The target is shikimate kinase from Sulfurihydrogenibium sp.

Target sequence: MKNIYLVGFMGSGKSTVGKILAEKLNMKFVDIDKLIEEKEGMKIKDIFEQKGESYFRELERKQIEAIVNQEGLVVSTGGGLGANLNNMNLMKKNGDVVWLDVSLNTVLDRLKNDQDRPLLKQPIEKIKQLFEERKNVYRLANIRINADKKTPSQIVEEILTKIKRR

Starting nanobody, numbered sequentially along its chain: QWQLVESGGGLVQAGGSLRLSCTASGFDFDYDTMAWYRQTAGNEREWVAFIFASGTTIYAKSVKGRFTISRDNAKNTVYLQMNSLKPEDTAVYYCATLVELSDDDGLIMYWGQGTPVTVSS

In silico complex, binder last:
Amino acid sequence: MKNIYLVGFMGSGKSTVGKILAEKLNMKFVDIDKLIEEKEGMKIKDIFEQKGESYFRELERKQIEAIVNQEGLVVSTGGGLGANLNNMNLMKKNGDVVWLDVSLNTVLDRLKNDQDRPLLKQPIEKIKQLFEERKNVYRLANIRINADKKTPSQIVEEILTKIKRR
Amino acid sequence: QWQLVESGGGLVQAGGSLRLSCTASGFDFDYDTMAWYRQTAGNEREWVAFIFASGTTIYAKSVKGRFTISRDNAKNTVYLQMNSLKPEDTAVYYCATLVELSDDDGLIMYWGQGTPVTVSS
């Protein structure tokens, strides 16, 4: 069975949907961010701050390269990984990339509880443009699921239907 | 370890030009959005220009047509070419990045130290 990759903004439900999807397909679930943190013994933010972004992106690239040489995995990706064109192309060569598409309102609602609030200090038009820029890469996914106002089970059933038709 | 270092600020007469540079050590332009912001005394920082990882650029209305953001990925450097400068462009200019590392960390803004620009009438 080819790999299935879940991409989308934070809060799109990638890990929750991925776990349910993997169970229904009798496939192994992998979260790349957690795998990196386990192997390094560090949180990703600390890896960046202590060793730099190039070091972190190399770890990320090594993990995705290893994963695309495997099969039978449902893979949850961080928002930055899935928004990179090279990573998107790599995942599409080996499997089905599924974009869990959430509205800007859903993203903003989740950010209102962020204590740092750095994004909320920007004008809404700029936030919208940042959102659209990230979506330009997600749009390249094989399958788009509108994930707004749906349960994880409903999203999984839609994914299963669209993968079967492929 | 990361660093954002701006340079190229100074004093210039209205109608003149300046080119600002920002060296962005420890960031990856294939993933990050780079930006210029500016701050006048007593006010919050305001955005000036963004350049996305794709190379797409956007500008604040007040500077569009006069300012150009660009980058050199090999040098890890972002530029702001400022033409037809006006006294209201007087500000401290900040280089910034918007980084998405993981879903747990969210979107993080990192700032440089700033470079002052004064436009005399």

All structures and changes in binding reported here are computed predictions rather than measurements.

## Design 1: G26N/Y31W

Relative to the starting nanobody, the initial baseline, G26N/Y31W gives a far poorer predicted binder. In the baseline's CDR1, G26 forms a main-chain hydrogen bond with target E53, while Y31 lies against target R57 and N84 and hydrogen-bonds to N87. The variant cannot be placed reliably. Asparagine may restrict a backbone shape that glycine allows, and tryptophan lacks the tyrosine hydroxyl, so either mutation could be responsible.

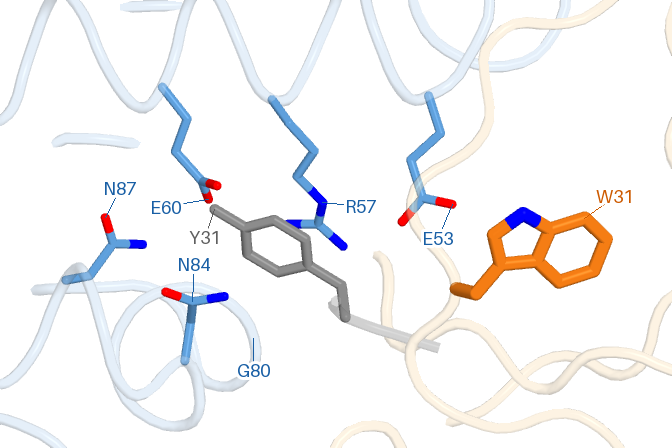
Y31W overlaid on the baseline pose near target R57, N84 and N87, with the old side chain gray, the new one orange and target residues blue. Here and below, any dashes link polar atoms that lie close in one sampled model; the text counts only contacts that most of the models share.

## Design 2: Y31I/F52L

Per the model, Y31I/F52L probably lowers affinity sharply. Binder F52, in CDR2, normally covers the helical target residues Q129, L130 and E133. No dependable complex emerges, but both mutations exchange a ring for a smaller aliphatic group, which may reduce packing. Isoleucine also cannot reproduce the side-chain hydrogen bond to target N87.

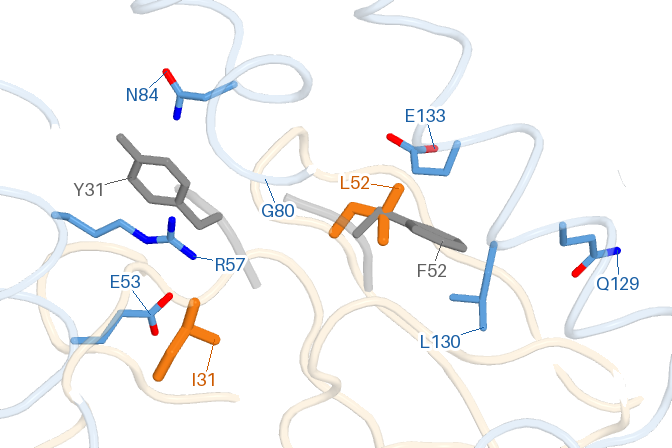
Y31I/F52L overlaid on the baseline pose, with target R57, N84, Q129, L130 and E133.

## Design 3: D104E

For the D104E variant, predicted binding is stronger than that of the baseline. This CDR3 position loses its salt bridge with target K34, and the longer glutamate sits near the like-charged target E37. These contacts do not explain the gain. D104E is carried forward.

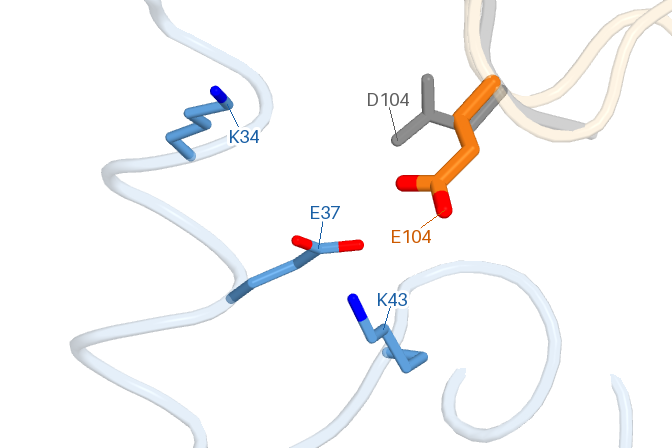
D104E beside target K34, E37 and K43.

## Design 4: I58N/I108K

Compared with the baseline, I58N/I108K makes the nanobody a better predicted binder. In CDR2, I58 rests against target K126 and Q129, whereas N58 only grazes Q129. In CDR3, I108 contacts target K45, whereas K108 has no stable partner. Elsewhere, binder Y31 regains its hydrogen bond to target N87, and binder L101 adds contacts with target I44 and E53. The benefit may therefore come indirectly, from better seating of the loops. Both mutations join the baseline.

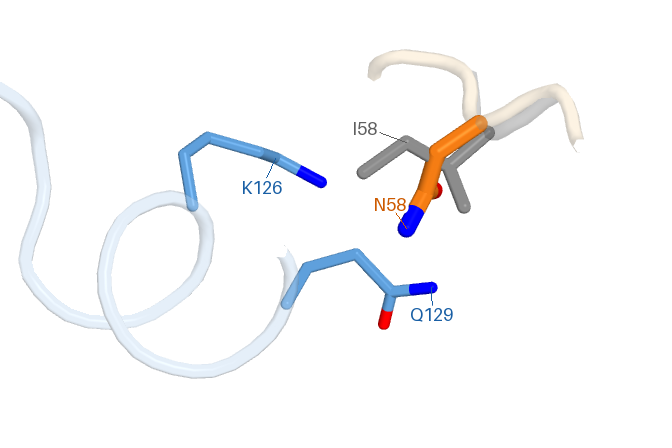
I58N beside target K126 and Q129.

## Design 5: F52Y/S54D

F52Y/S54D is expected to reduce affinity greatly. In the baseline's CDR2, F52 lies against target Q129 and E133, and S54 hydrogen-bonds to that same glutamate. The variant's position on the target is uncertain. Aspartate would replace a hydrogen-bond donor with a repelling charge, although the added tyrosine hydroxyl may also fit poorly.

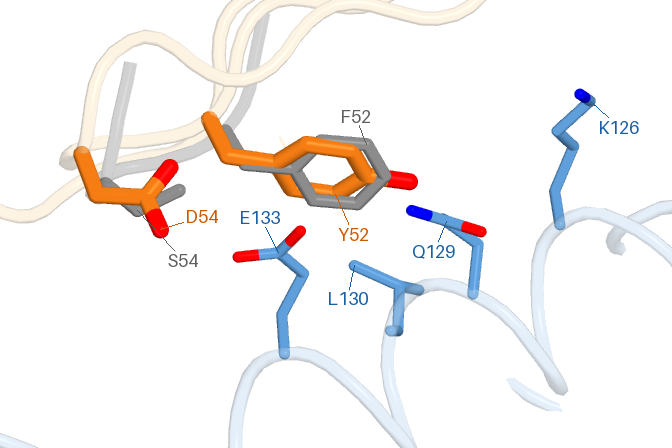
F52Y/S54D overlaid on the baseline pose, with target K126, Q129, L130 and E133.

## Design 6: Y110W

The Y110W variant shows much weaker computed binding than the baseline. Binder Y110, at the end of CDR3, makes an aromatic contact with target F48. With tryptophan, no reliable binding arrangement is found, suggesting that aromatic character alone is insufficient and that ring size or shape matters.

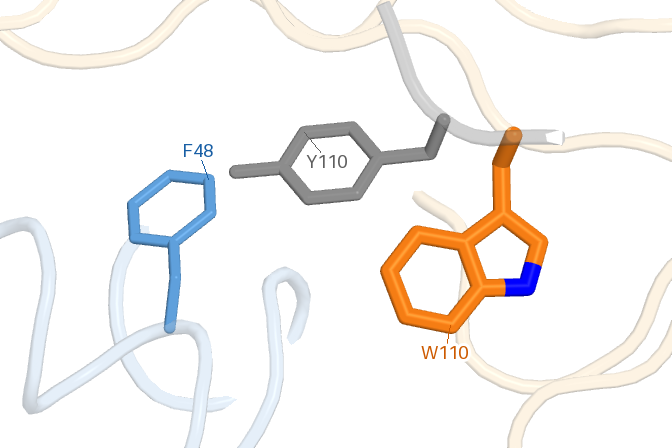
Y110W beside target F48.

## Design 7: Y110R

Relative to the baseline, Y110R yields a far poorer binder in the prediction. The tyrosine ring that meets target F48 gives way to a flexible, charged chain, and the complex becomes poorly defined. Arginine can interact favorably with aromatic rings, but it apparently cannot stand in for tyrosine here.

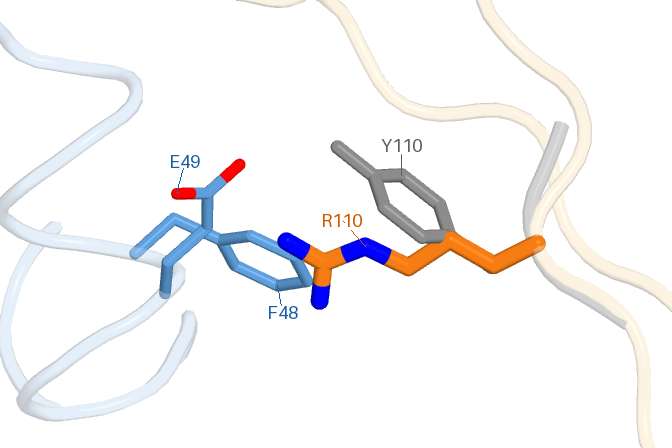
Y110R overlaid on the baseline pose near target F48 and E49.

## Design 8: F50W/D105F

According to the model, F50W/D105F probably boosts affinity. In CDR2, W50 keeps the contact that phenylalanine makes with target K126 and also reaches L130. In CDR3, position 105 trades a hydrogen bond to the backbone of target K45 for packing against K45 and F48. Binder N58 and L98 also gain contacts with target Q129 and L130, respectively, and binder E104 forms a salt bridge with target K43. Greater burial of nonpolar surface plausibly explains the improvement, though neither mutation is tested alone. Both are carried forward.

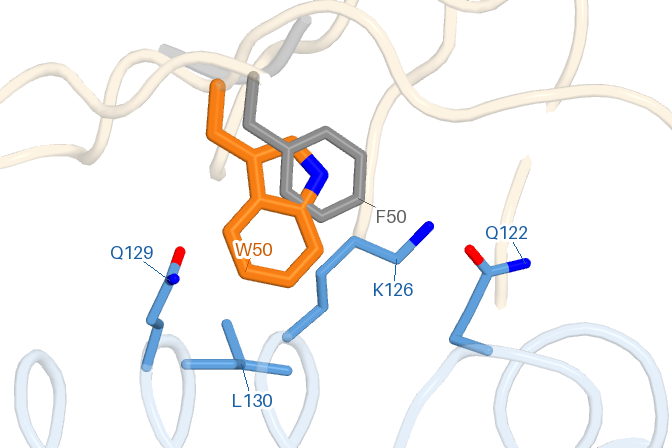
F50W among target Q122, K126, Q129 and L130.

## Design 9: F105T/L107Q

With F105T/L107Q in CDR3, modelled binding is weaker than that of the baseline. Binder T105 still touches target K45 but no longer reaches F48. Binder Q107 retains the contact that leucine makes with target L119, but brings a polar amide to a nonpolar partner. Binder E100 also loses its packing against target R134, while binder F27 gains a backbone hydrogen bond to target S54. Reduced hydrophobic contact is a likely cause.

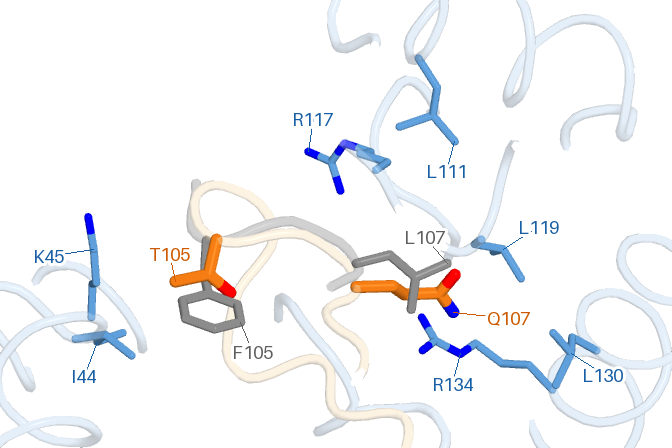
F105T/L107Q with target I44, K45, L119 and L130.

## Design 10: D103E/Y110I

Against the baseline, D103E/Y110I produces a much poorer predicted binder. D103, in the binder's CDR3, touches target M10, forms a salt bridge with K14 and hydrogen-bonds to the backbone of G79. Glutamate keeps the charge but may be too long for this arrangement, while Y110I removes the ring facing target F48. The variant has no trustworthy placement, and the two effects cannot be separated.

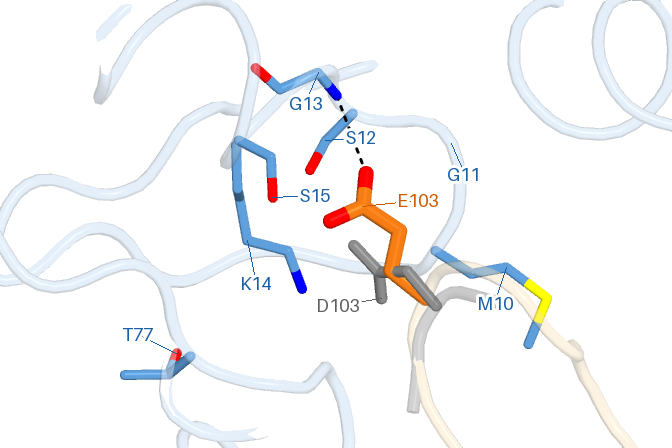
D103E near target M10, K14, S15 and T77.

## Design 11: F52N/L101I

The model indicates that F52N/L101I probably causes a large drop in affinity. Binder L101, in CDR3, normally nestles among target I44, F48, E53 and F56. The variant's contacts cannot be assigned. Isoleucine branches closer to the backbone and may fit this largely hydrophobic site badly, while F52N removes the aromatic surface covering target Q129, L130 and E133.

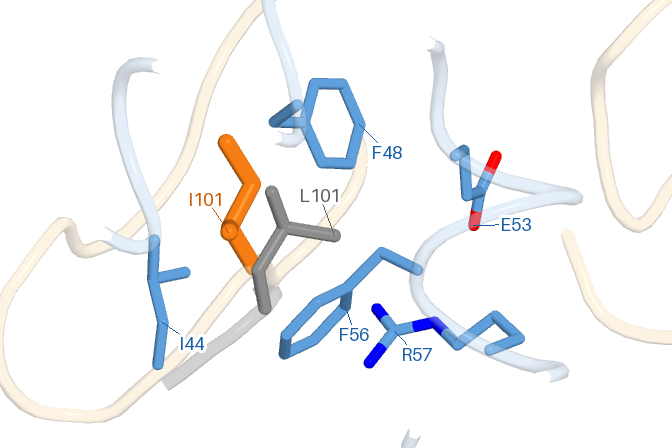
L101I among target I44, F48, E53 and F56.

## Design 12: Y31E/E100Y

For Y31E/E100Y, predicted binding falls far below that of the baseline. Binder Y31 contacts target R57, G80, N84 and N87, whereas E31 merely brushes N84. In CDR3, Y100 keeps a backbone hydrogen bond to target R57, lies against F9, M10 and G79, and hydrogen-bonds to the M10 backbone, but it lacks the glutamate's salt bridge with target R134. The nanobody shifts, and its Q1 and S102 lose contacts. The new packing apparently cannot compensate for the lost interactions.

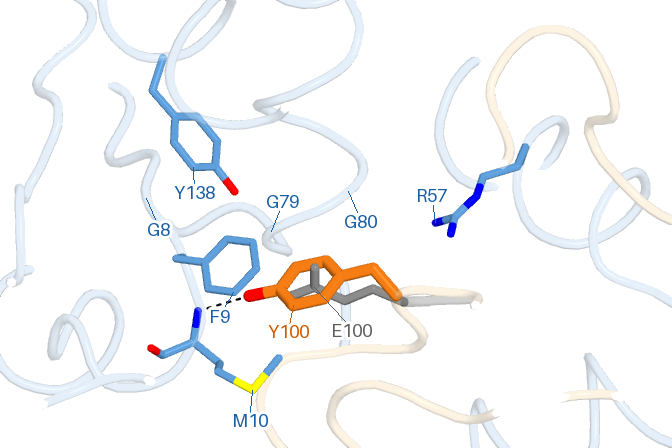
E100Y among target F9, M10, R57 and G79.

## Design 13: S54K

Relative to the baseline, S54K makes the nanobody a far poorer predicted binder. Binder S54 hydrogen-bonds to target E133, and lysine could in principle form a salt bridge there, yet no convincing complex results. Because this is a single mutation, it suggests that a short side chain matters more here than a complementary charge.

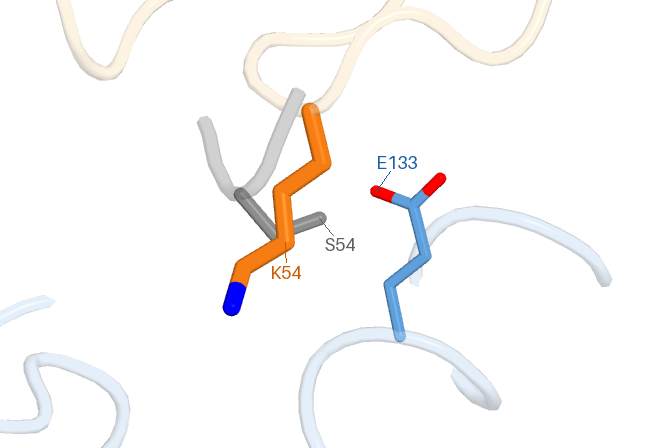
S54K beside target E133.

## Design 14: F52L/D103A

Per the model, F52L/D103A probably weakens affinity severely. Alanine lacks the carboxylate that links binder position 103 to target K14 and G79, and leucine offers less surface than phenylalanine to the target helix around L130. The binding mode is unresolved. F52L also appears in design 2, but again with a second mutation, so its own cost is unknown.

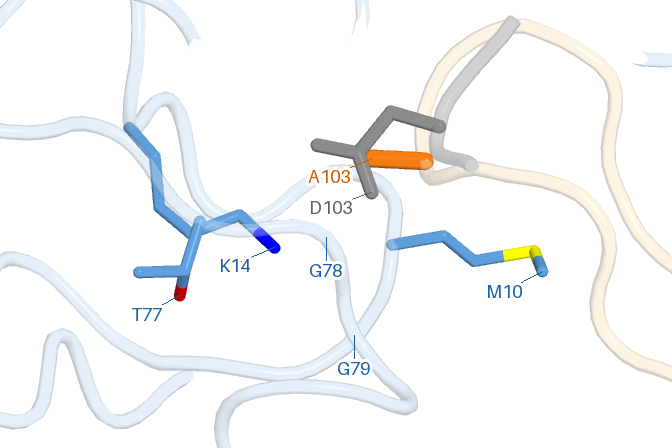
D103A near target M10, K14 and G79.

## Design 15: D32S/D103S

The D32S/D103S variant has far weaker modelled binding than the baseline. Binder D32, in CDR1, sits near the like-charged target E53, so a neutral residue might relieve repulsion. However, serine at binder position 103 cannot form the salt bridge with target K14. The variant does not dock reliably, suggesting that this loss outweighs any relief.

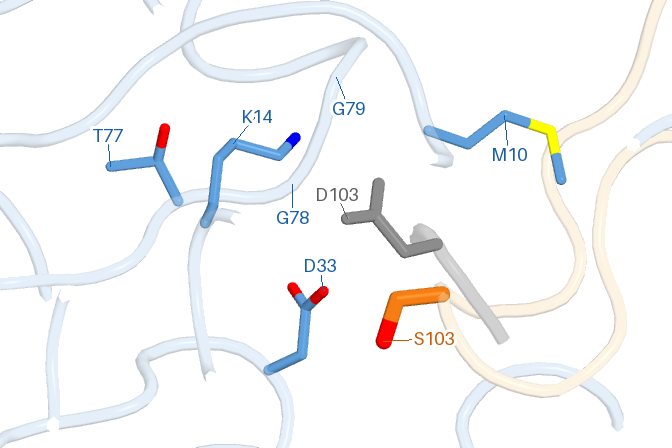
D103S overlaid on the baseline pose near target M10, K14, D33 and G79.

## Design 16: D32N/D103S

Compared with the baseline, D32N/D103S gives a much poorer computed binder. Asparagine removes the charge near target E53 while preserving the approximate shape of aspartate, but the complex is again ill defined. The shared D103S, which removes the charge facing target K14, is the simplest explanation for both results, although a need for binder D32 is not excluded.

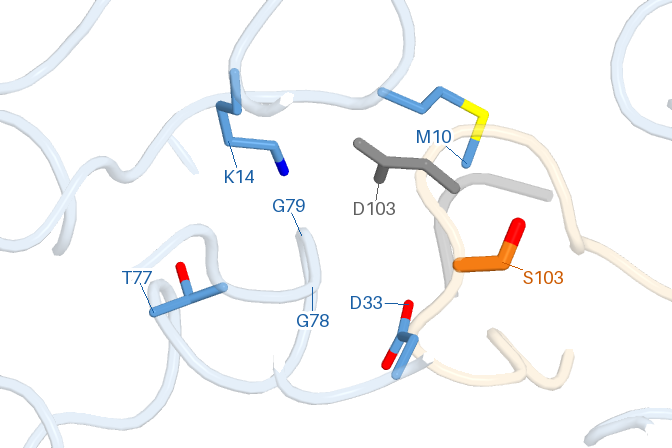
D103S with target M10, K14, D33 and G79.

## Design 17: F105D/L107F

F105D/L107F is predicted to lower affinity greatly. Binder D105 still touches target K45, but loses F48 and lies near the like-charged E37. Binder F107 extends beyond target L119 to M10 and L130. Elsewhere, binder W50 gains contacts with target P123, E125 and Q129, but binder W2 and F27 lose target F48, and binder W47 loses target K126. Disrupted aromatic packing around target F48 may outweigh the gains, though neither mutation can be singled out.

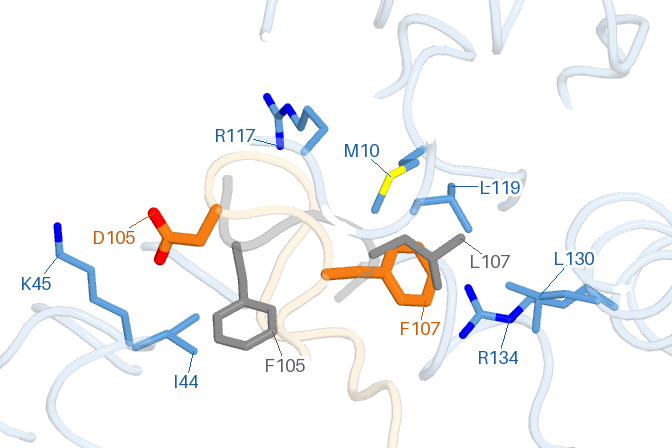
F105D/L107F with target M10, K45, L119 and L130.

## Final sequence and interface preferences

The best variant is design 8, which carries F50W/I58N/D104E/D105F/I108K. It is predicted to bind far better than the starting nanobody, and its interface is modelled with confidence.

Final sequence: QWQLVESGGGLVQAGGSLRLSCTASGFDFDYDTMAWYRQTAGNEREWVAWIFASGTTNYAKSVKGRFTISRDNAKNTVYLQMNSLKPEDTAVYYCATLVELSDEFGLKMYWGQGTPVTVSS

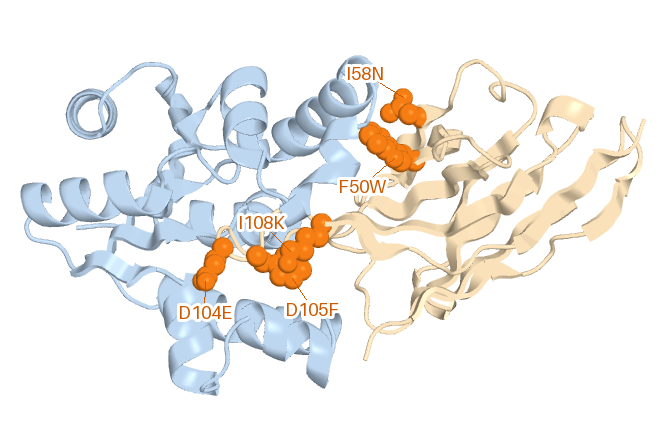
The final complex, with the target pale blue, the binder pale orange and side chains that differ from the start shown as orange spheres.

The predictions favor a binder whose CDR3 combines acidic anchors with hydrophobic packing. Binder D103 pairs with target K14, and binder E100 with target R134. Every design replacing either fares much worse, although each also carries a second mutation. Target F48 is best surrounded by nonpolar and aromatic side chains, supplied by binder W2, F27, L101, F105 and Y110, while binder L107 meets target L119.

Along the target helix from K126 to E133, the favored binder has aromatics at positions 50 and 52 and small polar residues at 54 and 58. In CDR1, tyrosine at 31 provides both packing and a hydrogen bond. Glutamate is preferred to aspartate at binder position 104, and in the final complex it pairs with target K34 and K43.

The clearest substitutions to avoid in the binder are lysine at 54 and tryptophan or arginine at 110, each strongly disfavored on its own. Paired mutations also argue against replacing Y31, F52 or F105. Added bulk appears useful where it extends the existing packing, but not where it comes at the expense of the charged anchors or the contacts around target F48.